# Notebook: redesigning a nanobody against a DUF4174 domain-containing protein

The target is a DUF4174 domain-containing protein from unclassified Theionarchaea.

Target sequence: MLALLVCALMMTSGLERSFFLEDDHPVCLVVVPDDASFSDLLTATQIAQEIVDLAGNGCPFSLIRFAGEISRQDTAEYNLILLGETGLELKGKSVKVAEGLYLLEDFFGTERDVLVVEDPQSLIEMLQDL

Starting nanobody, numbered sequentially along the chain: QVQLQESGGGLVQPGGSLRLSCAASGSTFSINEIGWYRQVPGKERELVATIERSGKTYFADSARGRFTISRGNAKNTVYLQMNNLKPEDTAVYYCWSLSLRYGLSDTWGQGTQVTVSS

In silico complex, binder last:
């Protein structure tokens, strides 16, 4: 009973497989700034590849969006992973879930979350450990 | 920041027409989607119509066929043309925008009253 309570509390503060996939189908988008650098695009591709590898199939480029391409429907269908300077002001409204990783639960009122990524390497390592 | 200012509300007879305008200012090149919701007192806001940066539009069933949405040439103004208005269209109409630019999410205008009554 106590161990289950402690596990439940720890799970509510971390990222789980269900943030990235539902039944091996990606339910997240990797969002880059509209003026993303080549380095930003390489980083986004690395993260998307880890998600595709976790799913066991797919194309990483299908998960990447420029911030200006995100629609109201996207905020209902997908969790959003915000890379680069996108969303840095949102850190004050977020819960830190790992070094350089900040989560906003149900941010748009659609039951989908937003992950603000200050340190992409932390996310890559987390994905590799899932 | 994006600021939204509605105009064009007012009193109109059933069967009449009204054109709402929403002027966006601030970081407007960052607007992903913009449009209109409405609210009857005591009820939740409901979607009426939106338009994406791409030009793709969405309409609630109650608006389809009677309302049109468009952007101005500079794309900083959004218009809602409402035709064949009915008493049940009476509400406060809010301009709404979505922006995923740094530090922003969604934004609401102050609202404009539309009253359809004889």
């Amino acid at each position: 009973m106590l161990a289950l309570l402690v596990c439940a509390l720890m799970m509510t503060s971390g990222l789980e497989r269900s943030f990235f996939l539902e039944d091996d189908h990606p339910v997240c988008l990797v969002v880059v700034p509209d003026d993303a650098s080549f380095s930003d695009l390489l980083t986004a591709t690395q993260i998307a590849q880890e998600i595709v590898d976790l799913a066991g199939n797919g194309c990483p480029f299908s998960l990447i969006r420029f911030a200006g391409e995100i629609s109201r429907q996207d905020t209902a269908e997908y969790n959003l992973i915000l890379l680069g300077e996108t969303g840095l002001e949102l850190k004050g409204k977020s819960v830190k879930v790992a070094e350089g990783l900040y989560l906003l639960e149900d941010f748009f009122g659609t039951e989908r979350d937003v992950l603000v990524v200050e340190d992409p390497q932390s996310l890559i390592e987390m994905l590799q450990d899932l | 920041q994006v600021q939204l200012q509605e105009s064009g509300g007012g009193l109109v007879q059933p069967g009449g027409s009204l054109r709402l305008s929403c002027a966006a200012s601030g970081s407007t090149f960052s607007i992903n989607e913009i449009g209109w919701y409405r609210q009857v007192p005591g009820k939740e806001r409901e979607l009426v119509a939106t338009i994406e940066r791409s030009g793709k539009t969405y309409f609630a069933d109650s608006a389809r066929g009677r309302f049109t949405i468009s952007r101005g040439n500079a794309k900083n103004t959004v218009y809602l043309q409402m035709n064949n208005l009915k008493p049940e269209d009476t509400a406060v109409y809010y301009c709404w925008s979505l922006s995923l630019r740094y530090g922003l999410s969604d934004t609401w205008g102050q609202g404009t009253q539309v009253t359809v009554s004889s």

Every structure and every binding outcome below was computed by a predictor; none was measured.

## Y102G and S105R

The first variant changed Y to G at position 102 and S to R at position 105, both in the binder's CDR3. The target was predicted to associate less readily with it than with the starting design. Before the change, the binder's Y102 only grazed the target's E89, and S105 lightly met the target's F107 and F108. The variant's predicted structure was too uncertain to show what replaced those touches. One possible reason is bulk: arginine is much larger than the serine that sat beside the two phenylalanines. Neither mutation was tested alone, and the starting design was kept.

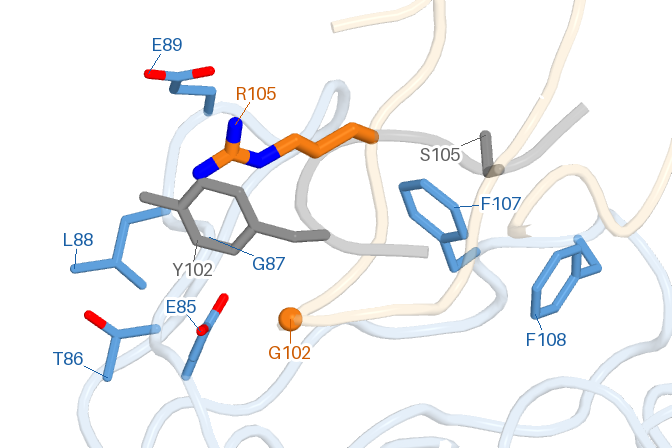
Close-up of the Y102G and S105R mutations near target residues E85 to E89, F107 and F108, with the old side chains in gray, the new ones in orange and the target's residues in blue. Throughout, dashed lines are the polar contacts of just the one model drawn; the text counts only contacts that most of the models share.

## I34V and D106H

This variant changed I to V at position 34 in CDR1 and D to H at position 106 in CDR3. Its predicted affinity went up by a wide margin, and both mutations were carried forward. Position 34 had no steady contact with the target before or after. D106 had none either, but H106 lay against the target's F107 and F108, and its side chain hydrogen-bonded to the backbone of F107. An aromatic ring that can also hydrogen-bond plausibly suits this spot better than a charged aspartate. Elsewhere, the binder's L47 met R72 and its R101 met G68, while R53 lost its salt bridge with the target's D34. The share owed to I34V is unknown.

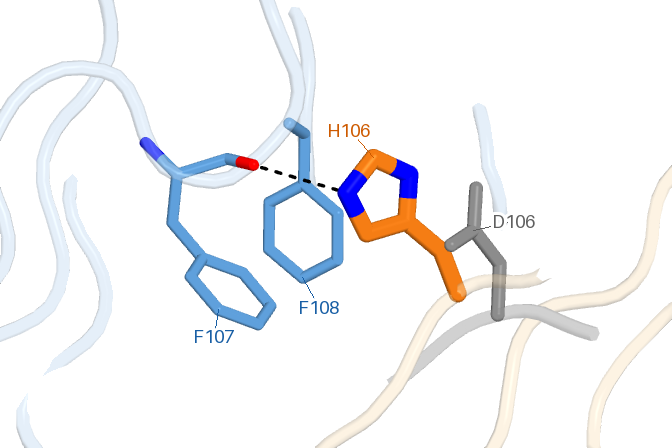
Close-up of the D106H mutation beside target residues F107 and F108.

## R53L and L98F

Here R became L at position 53 in CDR2, and L became F at position 98 in CDR3. Set against the best design so far, the variant's predicted affinity came out far behind. Position 53 changed little in contact, since both R53 and L53 merely brushed the target's G68. At position 98, leucine had rested on S71, T75 and F108 of the target, whereas phenylalanine kept only F108. The binder's L47 also lost R72, and R101 lost both its salt bridge with D34 and its contact with G68; L100 gained A67. The larger, flat ring may simply have fitted the leucine's place poorly. Neither mutation was kept.

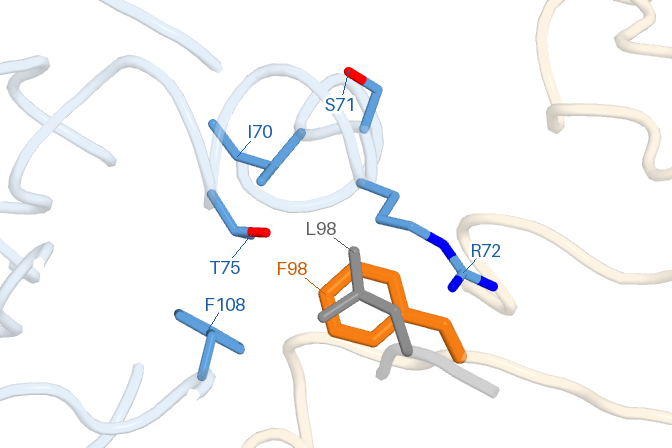
Close-up of the L98F mutation near target residues I70, S71, R72, T75 and F108.

## R53F and L98Y

This variant changed R to F at position 53 and L to Y at position 98. It was predicted to associate with the target far less readily than the best design so far. In that design, R53 made only slight contact with the target's G68, while L98 sat against S71, T75 and F108. No reliable contacts could be read from the variant's model, so what the two new rings did is unclear. As with phenylalanine, tyrosine's ring may be a poor match for the space leucine filled. The mutations were dropped.

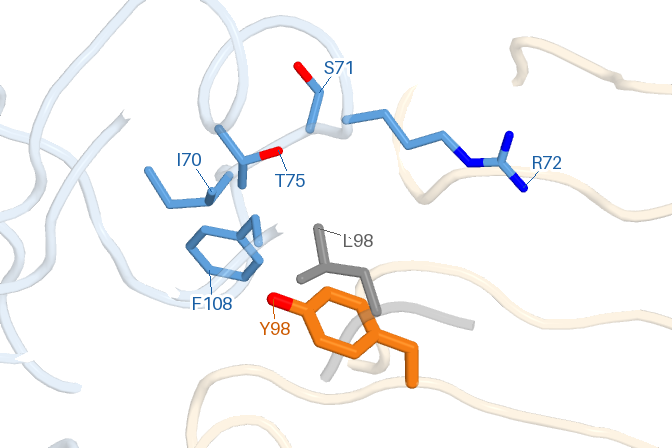
Close-up of the L98Y mutation near target residues I70, S71, R72, T75 and F108.

## N32T and L100R

The mutations were N to T at position 32 in CDR1 and L to R at position 100 in CDR3. Predicted affinity for this variant went down sharply. The side chain of N32 had hydrogen-bonded to the backbone of A67 and I70, on the target, and L100 had lain against I70. The variant's interface was not predicted with confidence. Threonine is shorter than asparagine and lacks its amide, so it may have been unable to replace those hydrogen bonds; the new charge at position 100 could equally have mattered. The pair cannot be separated, and the best design so far stood.

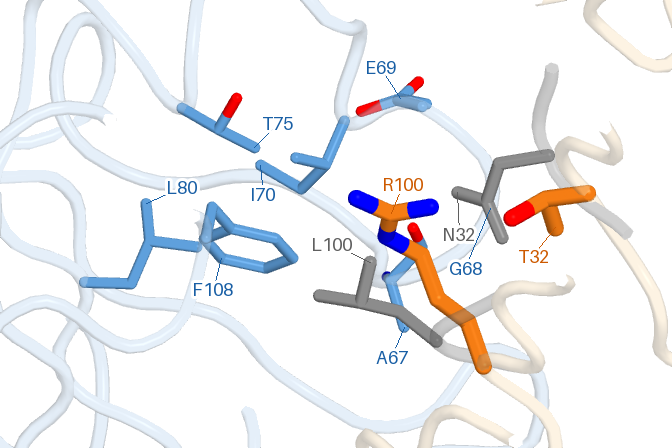
Close-up of the L100R and N32T mutations near target residues A67 to I70, T75, L80 and F108.

## T50E and H106V

This variant took T to E at position 50, in CDR2, and H to V at position 106. Its predicted affinity, set against the best design so far, came out far behind. T50 had hardly met the target's R72, and E50 formed a salt bridge with it. At position 106, valine still lay against F107 and F108 but lost the hydrogen bond to the backbone of F107. The binder's L47 also lost its contact with R72. Valine has no polar group with which to keep that bond, which may explain part of the drop. The added salt bridge evidently did not make up for the losses, and neither mutation was adopted.

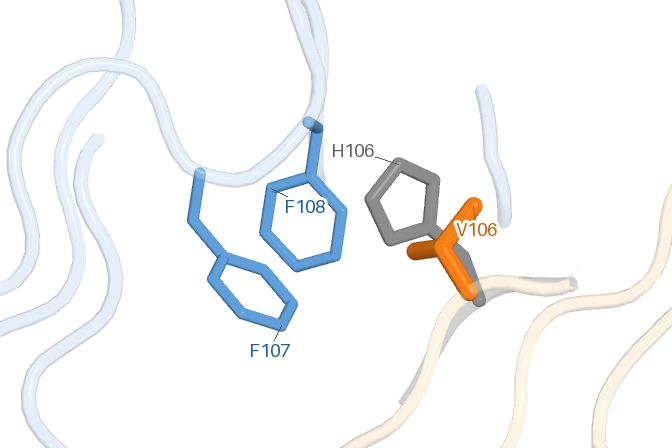
Close-up of the H106V mutation beside target residues F107 and F108.

## T28I and R101E

Here T became I at position 28 in CDR1, and R became E at position 101 in CDR3. The variant was predicted to associate with the target more readily than the best design so far, and both mutations were carried forward. Position 28 had no steady contact in either design. R101 had formed a salt bridge with the target's D34 and rested on G68; E101 instead placed a negative charge near D34, which would not be expected to help by itself. However, R53 took up the salt bridge with D34, L98 gained I70 and L100 gained A67. Those gains may have outweighed the unfavorable charge, though the contacts do not settle it.

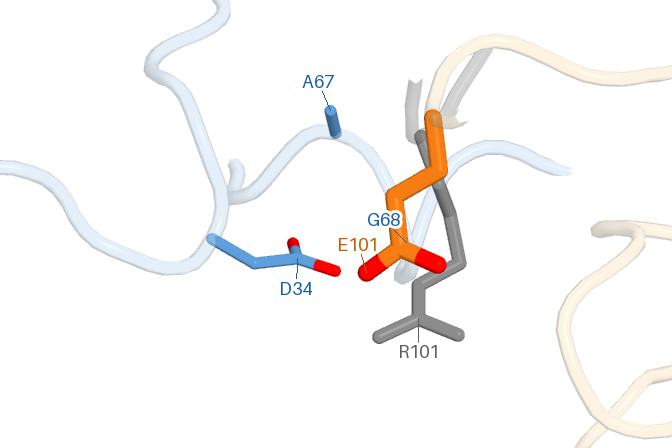
Close-up of the R101E mutation near target residues D34, A67 and G68.

## R53S and Y58M

Both mutations were in CDR2: R to S at position 53 and Y to M at position 58. Predicted affinity for the variant went down by a wide margin. R53 had by then formed a salt bridge with the target's D34 and lain against G68, while Y58 had only skimmed R72. The variant's model gave no dependable view of the new contacts. Serine is short and uncharged, so it could not replace the salt bridge, a likely but unproven part of the loss. The best design so far kept R53 and Y58.

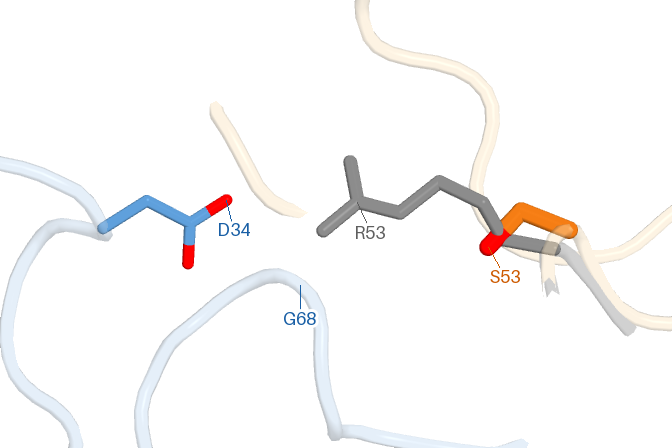
Close-up of the R53S mutation near target residues D34 and G68, with the variant laid onto the earlier design's pose.

## R53Y and L98Q

This variant changed R to Y at position 53 and L to Q at position 98. Set against the best design so far, its predicted affinity came out far behind. Y53 stayed against the target's G68 but lost the salt bridge with D34. Q98 kept F108 and lost I70, S71 and T75. The binder also settled differently on the target: T50, E52 and Y58 gained contacts with R72, while N32 lost its bond to A67, E33 its bond to the backbone of R72, and L47 its contact with R72. Polar glutamine is probably a weak substitute for leucine beside I70 and F108. Both mutations were set aside.

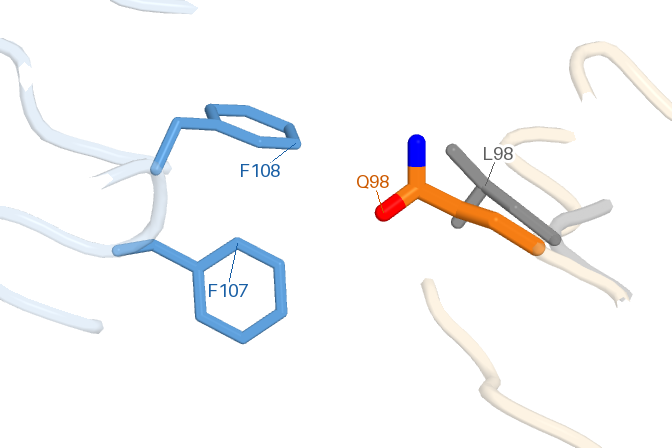
Close-up of the L98Q mutation beside target residues F107 and F108, with the old binder laid onto the new pose.

## E33H and H106I

The mutations were E to H at position 33 in CDR1 and H to I at position 106. The target was predicted to associate far less readily with this variant than with the best design so far. E33 had formed a salt bridge with the target's R72 and hydrogen-bonded to its backbone, and H106 had paired with the backbone of F107 while resting on F107 and F108. The new contacts could not be modelled reliably. Histidine lacks glutamate's negative charge, so the salt bridge was probably lost, but isoleucine's inability to hydrogen-bond at position 106 may have counted too. The best design so far was unchanged.

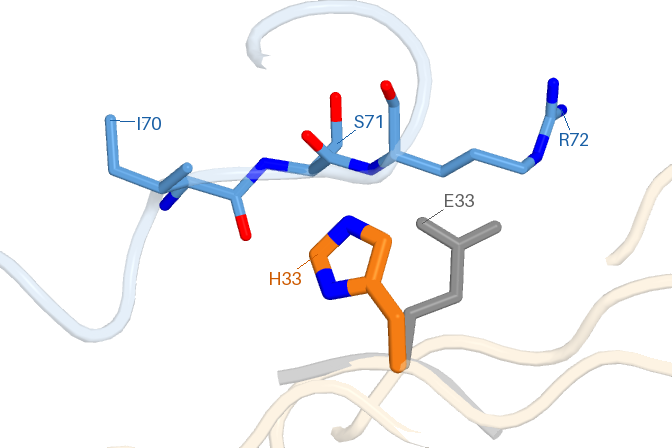
Close-up of the E33H mutation near target residues I70, S71 and R72, with the variant laid onto the earlier design's pose.

## G103T and L104K

Two neighbors in CDR3 changed: G to T at position 103 and L to K at position 104. Predicted affinity for the variant went down steeply. G103 had scarcely met the target's E89, and T103 found K93. L104 had nestled among L82, G87, L90, F107 and F108, with its backbone hydrogen-bonded to E89; K104 kept no steady contact. The binder shifted on the target, and H106 lost its bond to F107 and its contact with F108. L98 lost I70, while L100 and S105 gained F108. A charged lysine is a likely misfit among so many nonpolar side chains. Neither mutation went forward.

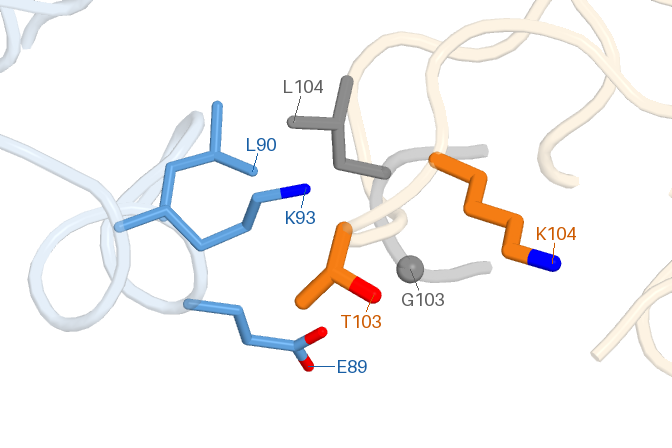
Close-up of the L104K and G103T mutations near target residues E89, L90 and K93, with the old binder laid onto the new pose.

## S105L and H106V

This variant changed S to L at position 105 and H to V at position 106. Its predicted affinity, set against the best design so far, came out far behind. S105 had touched the target's F107 and F108 lightly, and L105 had no steady contact at all. V106 kept F108 but lost F107 and the hydrogen bond to its backbone. L98 also lost I70 and T75, while L104 exchanged G87 for V114. Valine's lack of a hydrogen-bonding group is again a plausible factor, although the leucine was not tested separately. S105 and H106 stayed.

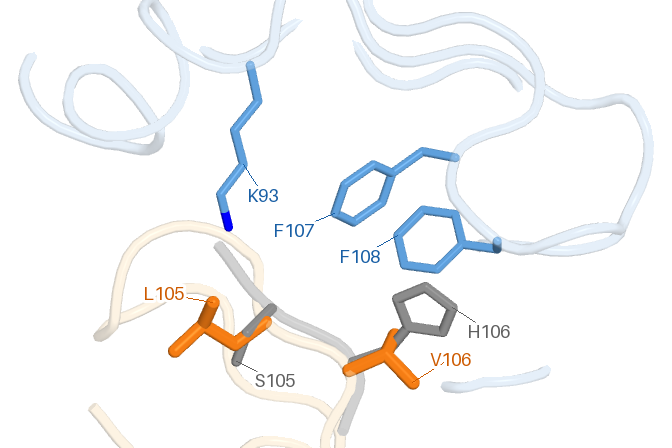
Close-up of the H106V and S105L mutations near target residues K93, F107 and F108.

## E33R and H106G

Here E became R at position 33 and H became G at position 106. The variant was predicted to associate with the target far less readily than the best design so far. The lost residues were E33, with its salt bridge and backbone hydrogen bond to the target's R72, and H106, with its hold on F107 and F108. The model did not place the replacements with any certainty. Arginine at position 33 would bring a positive charge toward the positive R72, a probable source of repulsion, while glycine has no side chain to do histidine's work. Both mutations were discarded.

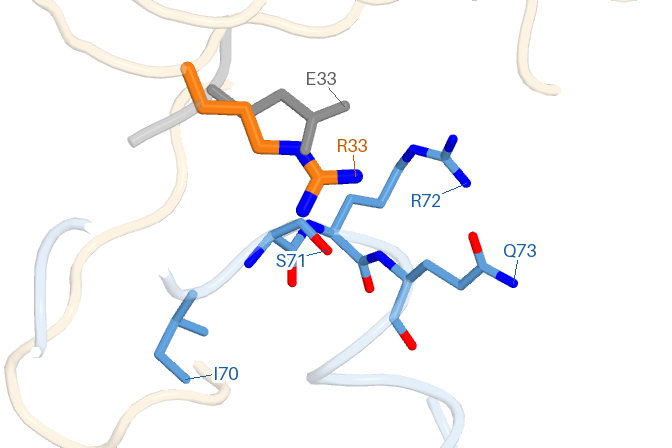
Close-up of the E33R mutation near target residues I70 to Q73, with the variant laid onto the earlier design's pose.

## L100P and Y102G

Both mutations were in CDR3: L to P at position 100 and Y to G at position 102. Predicted affinity for the variant went up, and both were carried forward. L100 had met the target's A67, I70 and T86; P100 kept only A67. Y102 had no steady contact, but the backbone of G102 hydrogen-bonded to K91. The binder shifted, with L104 gaining I70 and a backbone hydrogen bond to K91 while losing G87 and its bond to E89. R53 lost its salt bridge with D34. Proline stiffens a chain and glycine loosens it, so a reshaped loop may be the reason, but the contacts alone do not explain the gain.

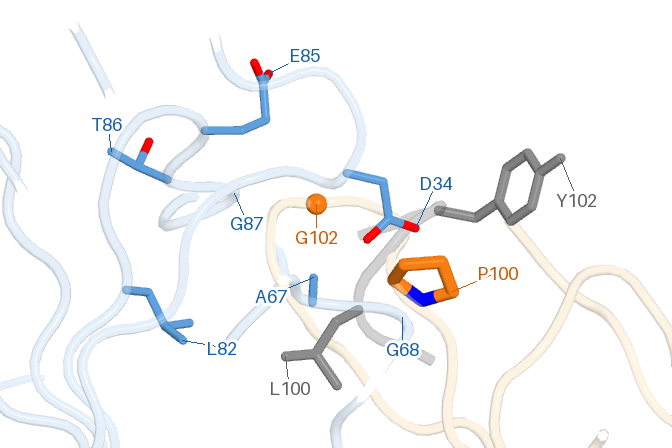
Close-up of the L100P and Y102G mutations near target residues D34, A67, G68, L82 and E85 to G87.

## E52R and L98I

This variant changed E to R at position 52 in CDR2 and L to I at position 98. Set against the best design so far, its predicted affinity came out far behind. E52 had barely reached the target's S71; R52 lay against it and hydrogen-bonded to Q73. I98 kept I70 and F108 but lost S71. Elsewhere, E33 lost its salt bridge with R72, and the backbones of G102 and L104 lost their bonds to K91, though L104 gained one to the backbone of T86. These losses may have outweighed what R52 added. The best design so far remained in place.

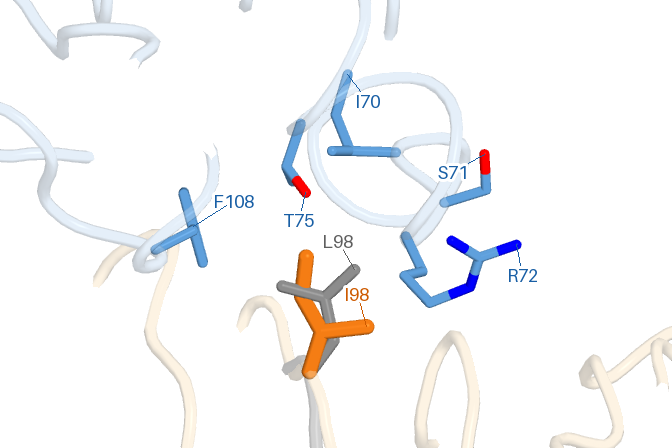
Close-up of the L98I mutation near target residues I70, S71, R72, T75 and F108.

## N32Q and L98F

The mutations were N to Q at position 32 and L to F at position 98. Predicted affinity for this variant went down markedly. N32 had hydrogen-bonded to the backbone of the target's A67 and I70 and rested on G68, and L98 had covered I70, S71 and F108. The variant's contacts could not be predicted with confidence. Glutamine carries the same amide as asparagine on a longer side chain, so length may matter at position 32, but phenylalanine at position 98 could also have caused the drop. Neither mutation was kept.

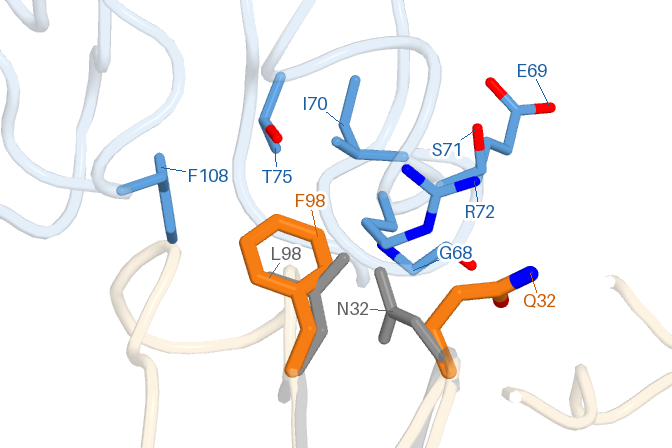
Close-up of the L98F and N32Q mutations near target residues G68 to R72, T75 and F108, with the variant laid onto the earlier design's pose.

## The best design overall

The best design overall was the L100P and Y102G variant, which also carried I34V, D106H, T28I and R101E. Its predicted affinity was far above that of the starting design.

Final nanobody sequence: QVQLQESGGGLVQPGGSLRLSCAASGSIFSINEVGWYRQVPGKERELVATIERSGKTYFADSARGRFTISRGNAKNTVYLQMNNLKPEDTAVYYCWSLSPEGGLSHTWGQGTQVTVSS

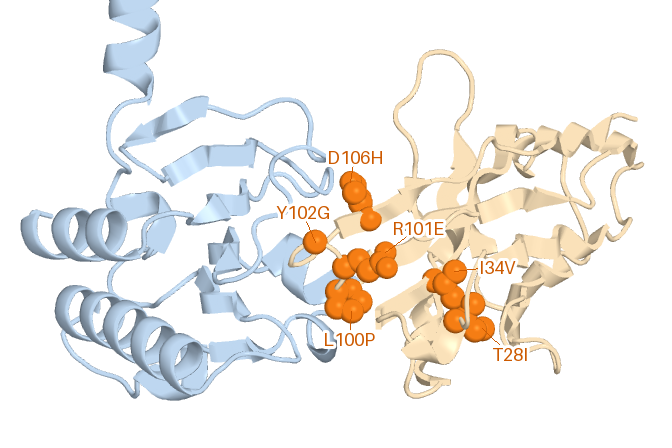
The whole final complex, with the target in pale blue, the binder in pale orange and the side chains that differ from the starting design as orange spheres.

## What this target wants from a binder

The predictions favor a binder that meets the target's A67 to R72 stretch with CDR1 and CDR3, and its F107 and F108 with the end of CDR3. At position 32, they favor asparagine, whose side chain bonds to the backbone of A67 and I70; shorter threonine and longer glutamine both came with large losses. At position 33, they favor a negative charge facing R72, as neither histidine nor arginine held up.

Position 98 appears to need leucine itself: phenylalanine, tyrosine, glutamine and isoleucine all came with large losses. Position 104 seems to want a nonpolar side chain, though only lysine was tried there. At position 106, histidine both lies against the phenylalanines and bonds to the backbone of F107, and valine, isoleucine and glycine all fared far worse. W96 and L47 both meet R72 but were never varied.

These lessons keep some doubt, because every variant carried two mutations. The salt bridge to D34 is less clear still: replacing R53 with an uncharged residue always came with a large loss, yet the best design does without that bridge. Nor do the contacts explain what T28I or I34V contributed. The predictions advise against a charge among the nonpolar residues around L104, a positive charge facing R72, and larger side chains at position 105. They also caution against counting new contacts alone, since E50 and R52 each gained some in variants that fared far worse.